# Side-chain substitutions in a minibinder against a HEAT repeat protein

The target was a HEAT repeat domain-containing protein from unclassified Deltaproteobacteria.

Target sequence: MGQAEVQAFETSLIRDEERAVELAQRLTPEELFPLLTKYAKPVHPFGTRERVLGCLSQSEDERAVELLVTFLTPLATNDELRAQAAAVLADRNCGPVADELFDIIGRDVHRLLQLAPTLIGLSRAGGSRCRATLEGLRADLATLNAMTDAALEELEVIA

Starting binder: MTEKTRKDYEKAAENAMLSVHLYMGGTEEEFNKLSPAQKRAILKYSPPHRALYNFIQKRLDAS

Here is the predicted structure of the unmutated complex.
Amino acid sequence: MGQAEVQAFETSLIRDEERAVELAQRLTPEELFPLLTKYAKPVHPFGTRERVLGCLSQSEDERAVELLVTFLTPLATNDELRAQAAAVLADRNCGPVADELFDIIGRDVHRLLQLAPTLIGLSRAGGSRCRATLEGLRADLATLNAMTDAALEELEVIA
Amino acid sequence: MTEKTRKDYEKAAENAMLSVHLYMGGTEEEFNKLSPAQKRAILKYSPPHRALYNFIQKRLDAS
Repeated sequence: MGQAEVQAFETSLIRDEERAVELAQRLTPEELFPLLTKYAKPVHPFGTRERVLGCLSQSEDERAVELLVTFLTPLATNDELRAQAAAVLADRNCGPVADELFDIIGRDVHRLLQLAPTLIGLSRAGGSRCRATLEGLRADLATLNAMTDAALEELEVIA
Repeated sequence: MTEKTRKDYEKAAENAMLSVHLYMGGTEEEFNKLSPAQKRAILKYSPPHRALYNFIQKRLDAS
């Protein structure tokens, strides 16, 4: 593959150009993934990272799954990119990155469990904001429970 | 998609909108009186809930 095509693709990631996904399809994985890895990093602007994510969503290469997981960290990724990455991963074989996903989910769950006694303390503050927060949390937990049930049902179908 | 899984996804989508309404100080009784369009409009106040809702709707439509 020509060096001019590789350079055109890199330029498309940096600039706000709509061609990045099309140009990525002209590259071999060996040409593509070094650039996707480089530009997936948090130091790069949102638009560049969004275009990298778009390229990853169209790739069937197993390296895409590894890069998609890097968008899930809460410190470096805004809510929209994180949600887009999670949605793409829902359709992939995540076996190769399962330990990383277990760690990400586990840390958030464990942090909430550590905070759980403070929910009892909040009840003593009372008032409408306390009620709103506790009821909103209960609804969020019901959402996560339903998603977990759906995932368990899919697991049983595979088994 | 099984019927149970569809119902689980529908419940998750509904609860995502409800939770934002509740965090904003609304009540479940008020939420239940809103039209579907009014419920969806609540999601503009929480990008994470909006993103999850959109994901769920795509899976429901694909089934």

Every structure and outcome here was computed, so each verdict reflects a prediction and not a laboratory measurement.

## Round 1: S19N and G26K

With S19N and G26K, the binder came out far behind the baseline, the starting design, in the prediction. Its Ser19, on helix 1, had rested against the target's Gly136 and Ala139 and hydrogen-bonded to Asp140, while the loop residue Gly26 had made no consistent contact. The variant could not be placed reliably, and the two effects could not be separated.

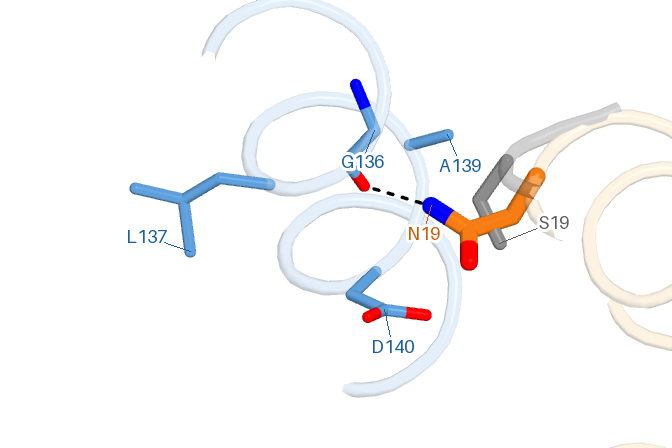
S19N beside the target's Gly136, Leu137, Ala139 and Asp140, with the old side chain gray, the new one orange and target residues blue. Dashes in these pictures mark polar contacts in a single prediction; the text counts only contacts that most of the models share.

## Round 2: D8S and S19L

Pairing D8S with S19L made binding far less likely, by the model, and left no dependable pose. Ser8 removed a negative charge near the target's Asp149 and Glu153, ordinarily a relief. Leu19, however, added bulk and could not hydrogen-bond to Asp140. Both rounds had replaced Ser19, which cast suspicion on that change without isolating it.

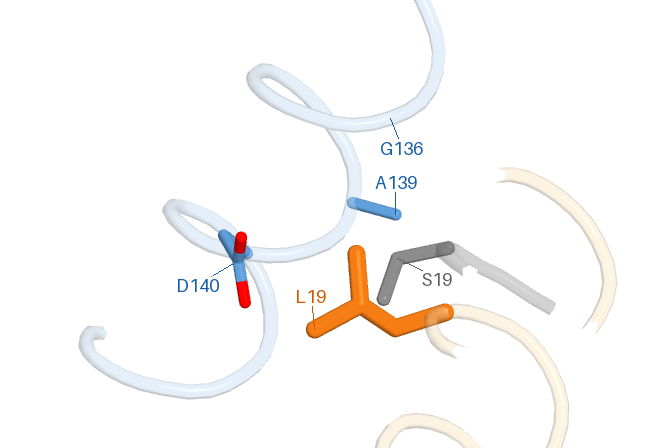
S19L with the target's Gly136, Ala139 and Asp140.

## Round 3: Y23M

Y23M fell behind in the prediction. The binder's Tyr23 had lain along the target's Thr133, Gly136, Leu137 and Asp140, hydrogen-bonding to Asp140 and the nearby backbone. With methionine, the model found no convincing arrangement, perhaps because this side chain offered the carboxylate no hydrogen-bond donor.

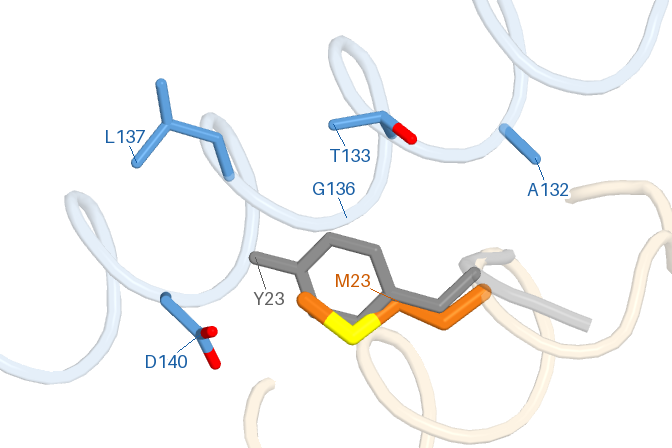
Y23M with the target's Ala132, Thr133, Gly136, Leu137 and Asp140.

## Round 4: A51F

A51F made the design more likely to bind, by the model, and became the baseline. On binder helix 4, Ala51 had only grazed the target's Ala83, whereas the phenyl ring reached Glu80, Ala83 and Gln84. Covering this unused surface probably explained the gain. Elsewhere, the binder's Thr2 engaged Glu153, while its Lys4 and Tyr9 lost polar links to Glu153 and Glu154, respectively.

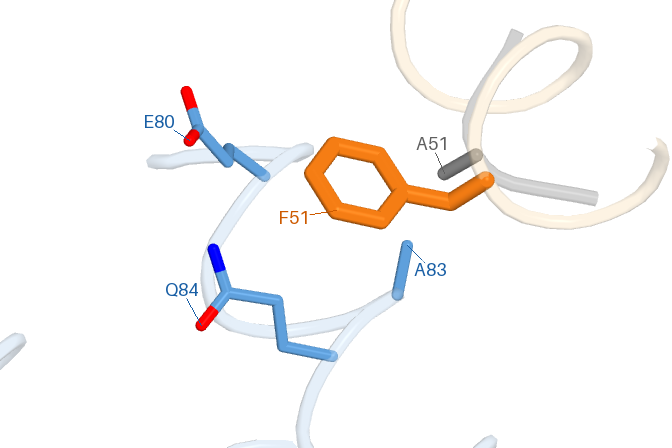
A51F with the target's Glu80, Ala83 and Gln84.

## Round 5: D8H and N15F

Together, D8H and N15F came out ahead in the prediction, and both were carried forward. The binder's Asp8 had sat near the like charges of the target's Asp149 and Glu153; the largely neutral His8 settled against Asp149 and Ala150. Phe15 leaned on the target's Ala142 and Thr143, which Asn15 had only brushed. The binder's Lys4 and Tyr9 also regained their polar links. Reduced repulsion, closer packing or both could have helped.

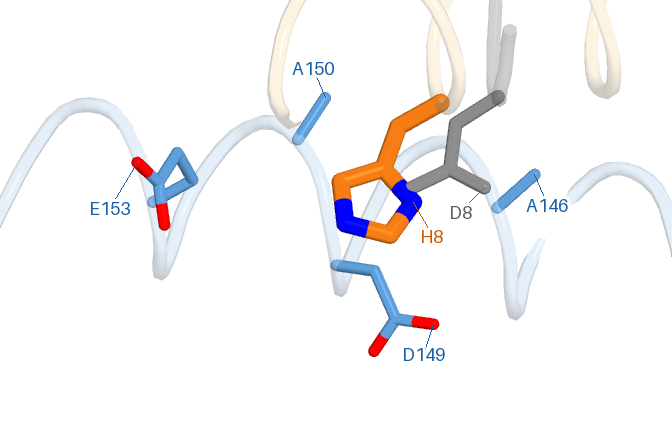
D8H with the target's Ala146, Asp149, Ala150 and Glu153.

## Round 6: H49F

The prediction put H49F far behind the baseline. His49, on binder helix 4, had hydrogen-bonded to the target's Asp140, and phenylalanine scarcely reached that residue. The binder's Ser19 and Tyr23 also lost hydrogen bonds to the target backbone. A nonpolar ring apparently unsettled the whole polar cluster, despite a new salt bridge from binder Lys58 to target Asp91.

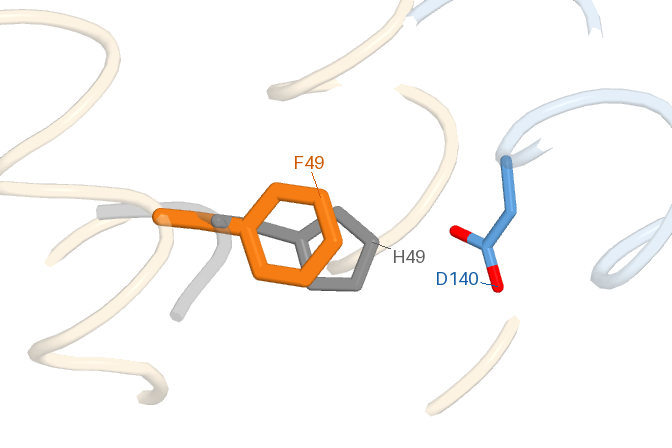
H49F with the target's Asp140.

## Round 7: S19G

S19G alone left the design far less likely to bind, by the model, with no reliable pose. Glycine removed the hydroxyl from a binder residue that had hydrogen-bonded to the target's Asp140 and the backbone of Gly136, and it may have weakened the helix. Taken with the asparagine and leucine variants, this suggested a site needing both small size and a hydroxyl.

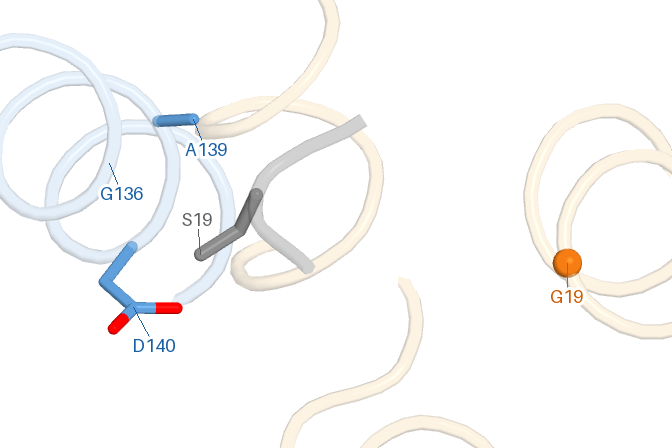
S19G, with the variant laid onto the earlier design's pose, beside the target's Gly136, Ala139 and Asp140.

## Round 8: F15Q

F15Q finished about level in the prediction, and Phe15 stayed. Glutamine lay against the target's Ala142 and Thr143 just as the ring had. Aromatic character seemed unnecessary here, hinting that His8 had mattered in round 5, though it was never tested alone.

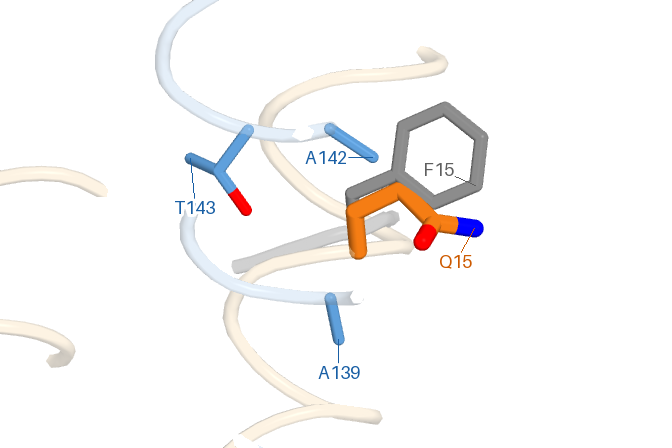
F15Q with the target's Ala139, Ala142 and Thr143.

## Round 9: Y23R

By the model, Y23R was more likely to bind, and it joined the baseline. Arginine gave up tyrosine's contacts with the target's Thr133 and the backbone of Leu137, but stayed against Gly136 and formed a salt bridge with Asp140. Alongside the methionine result, this implied that partnering the carboxylate mattered more than broad coverage.

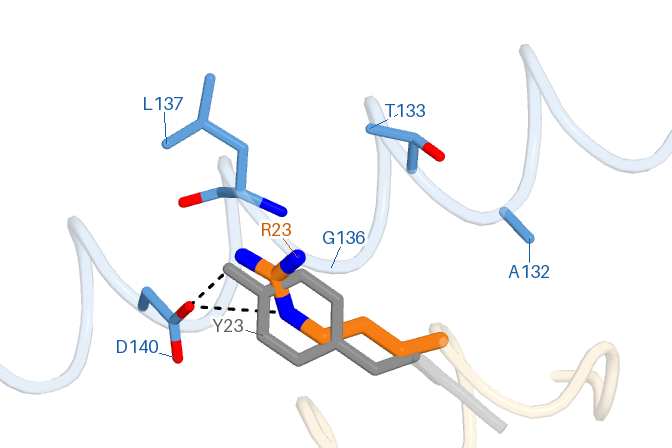
Y23R with the target's Ala132, Thr133, Gly136, Leu137 and Asp140.

## Round 10: L52W

L52W came out far behind in the prediction. Like leucine, tryptophan touched the target's Met147, but the binder's Ala12 lost its contact with that methionine, and Phe51 left the target's Asp79 and Glu80. The indole was probably too large for a space shared by binder helices 1 and 4.

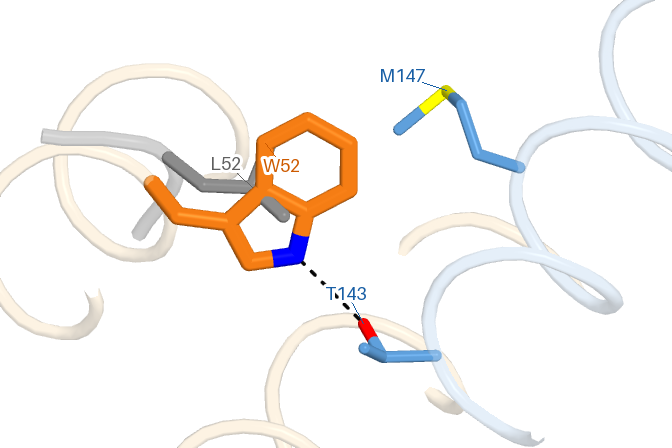
L52W with the target's Thr143 and Met147.

## Round 11: L18M and P48L

The combination of L18M and P48L was less likely to bind, by the model. Neither leucine nor methionine at binder position 18 held a lasting contact, and Leu48 lost proline's faint touch on the target's Asp79. The binder's Phe51 slid from Asp79 and Glu80 toward Gln84 and Ala87. These small changes did not clearly explain the decline.

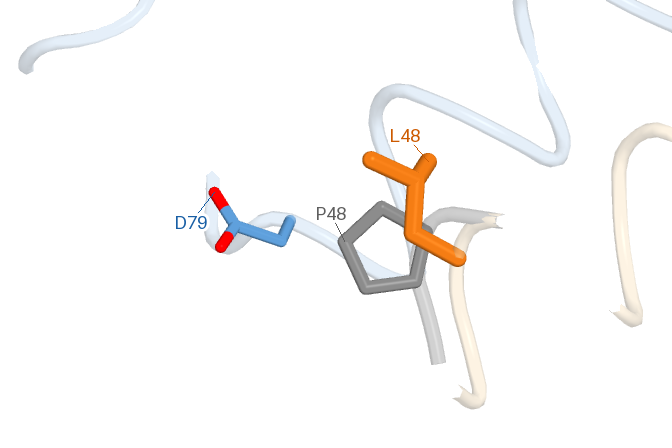
P48L with the target's Asp79.

## Round 12: L22V and H49F

A design carrying L22V and H49F trailed far behind in the prediction. The binder's Val22 kept leucine's contact with the target's Glu135, while Phe49 again forfeited the hydrogen bond to Asp140. H49F had been very costly alone and was the likelier cause, leaving valine's own effect unknown.

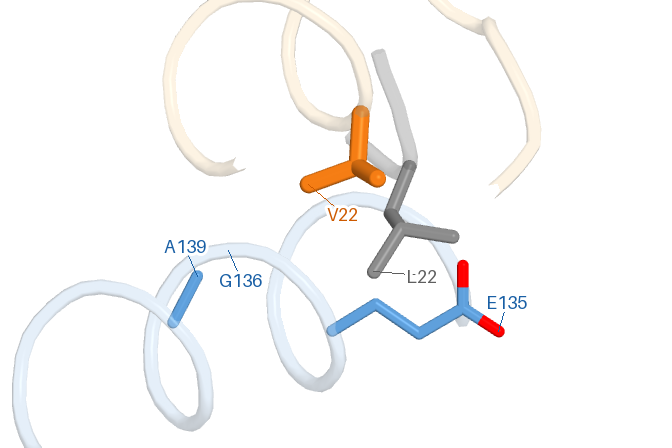
L22V with the target's Glu135, Gly136 and Ala139.

## Round 13: G25V

With G25V, binding became far less likely, by the model, and no trustworthy pose emerged. Gly25, in a binder loop, had only skimmed the target's Ala132, so lost contacts explained little. Branched valine may have crowded the target or resisted a turn that glycine allowed.

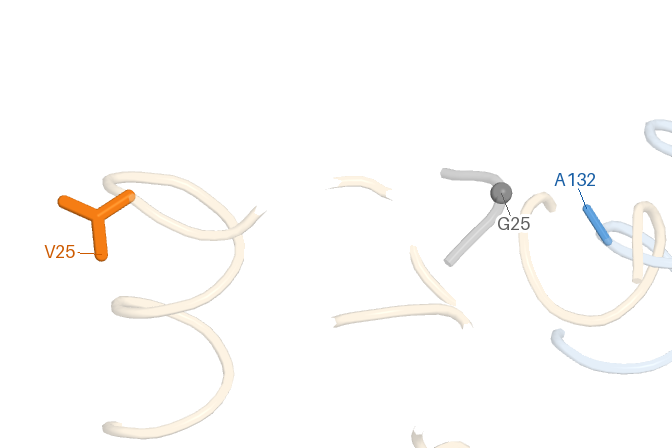
G25V, with the variant laid onto the earlier design's pose, beside the target's Ala132.

## Round 14: Y9A

Y9A dropped far behind the baseline in the prediction. The binder's Tyr9 had covered the target's Met147 and Ala150 with its ring and hydrogen-bonded to Glu154 through its hydroxyl. Alanine did neither, and a new contact between binder Thr5 and Ala150 evidently could not compensate.

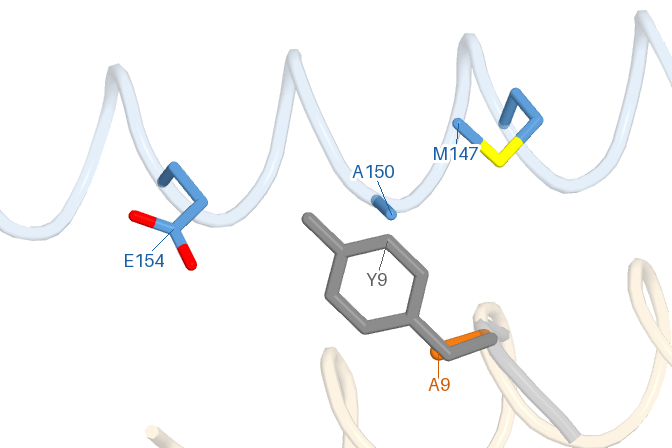
Y9A with the target's Met147, Ala150 and Glu154.

## Round 15: A12N

The model rated A12N far less likely to bind and could not position it with confidence. The binder's Ala12 had set its methyl group against the target's Met147. Asparagine probably brought too much bulk and polarity into this close, nonpolar contact.

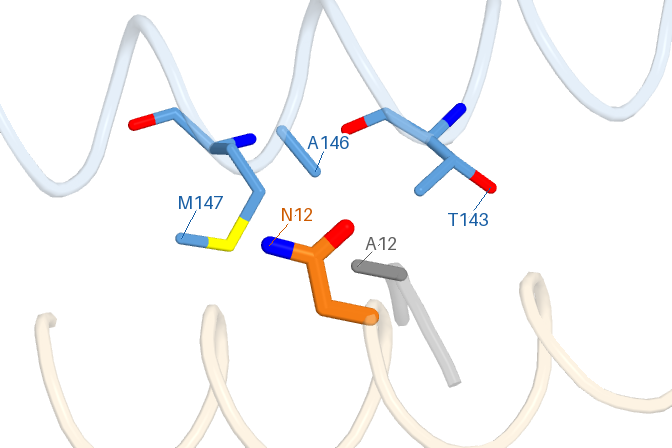
A12N with the target's Thr143, Ala146 and Met147.

## Round 16: L22W

For L22W, the prediction fell far behind. The binder's Leu22 had rested on the target's Glu135, whereas tryptophan made only glancing contact with Ala132, Glu135 and Gly136. The pose shifted, separating binder Tyr9 from Met147 and breaking binder Ser19's hydrogen bond to Gly136. The large ring seemed to fit only by displacing the binder.

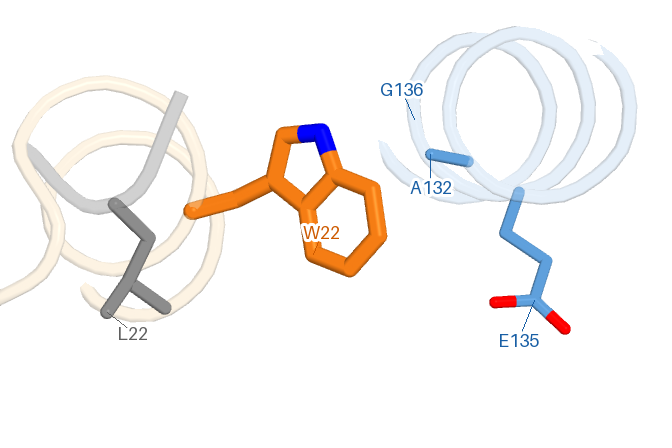
L22W, with the old binder laid onto the new pose, beside the target's Ala132, Glu135 and Gly136.

## Round 17: F15T

F15T left binding about as likely as before, by the model, and was not adopted. Threonine kept the contacts with the target's Ala142 and Thr143 and added hydrogen bonds to the latter's side chain and backbone. These bonds may merely have replaced ones to water at a tolerant position.

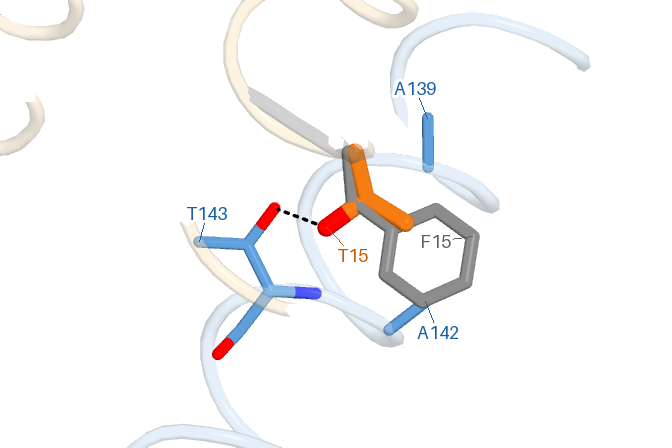
F15T with the target's Ala139, Ala142 and Thr143.

## The final design

The best design, from round 9, combined D8H, N15F, Y23R and A51F. It came out far ahead of the start in the prediction, with a confidently modelled interface.

Final binder: MTEKTRKHYEKAAEFAMLSVHLRMGGTEEEFNKLSPAQKRAILKYSPPHRFLYNFIQKRLDAS

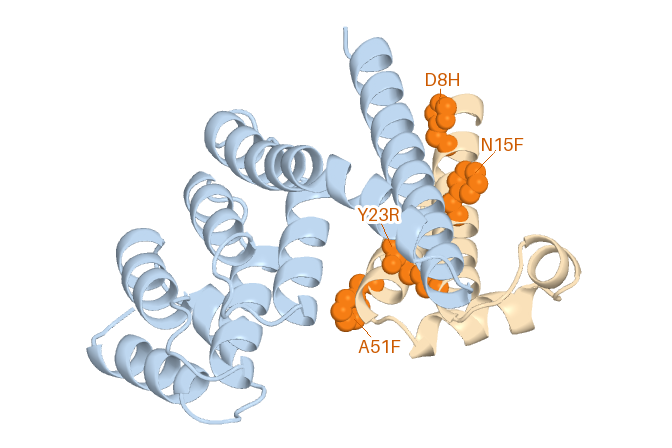
The final complex, with the target pale blue, the binder pale orange and side chains that differ from the start as orange spheres.

## What the target wanted from a binder

The predictions favored an interface organized around the target's Asp140 and Met147. Asp140 called for polar partners from the binder: a small hydroxyl at position 19, histidine at 49 and, best of those tried, arginine at 23. Met147 suited closely fitted nonpolar surfaces from the binder's Ala12, Leu52, Phe55, Ile56 and Tyr9, whose hydroxyl also reached the target's Glu154.

Around these centers, the model favored phenylalanine at binder position 51, over the target's Glu80 and Ala83, and possibly the removal of negative charge at position 8. The binder's Lys4 and Arg59 paired with the target's Glu153 and Asp91, though neither was varied. Binder position 15 accepted phenylalanine, glutamine or threonine.

The predictions argued against nonpolar replacements around Asp140, trimming the binder's Tyr9, placing tryptophan at its positions 22 or 52, and enlarging its Ala12, Ser19 or Gly25.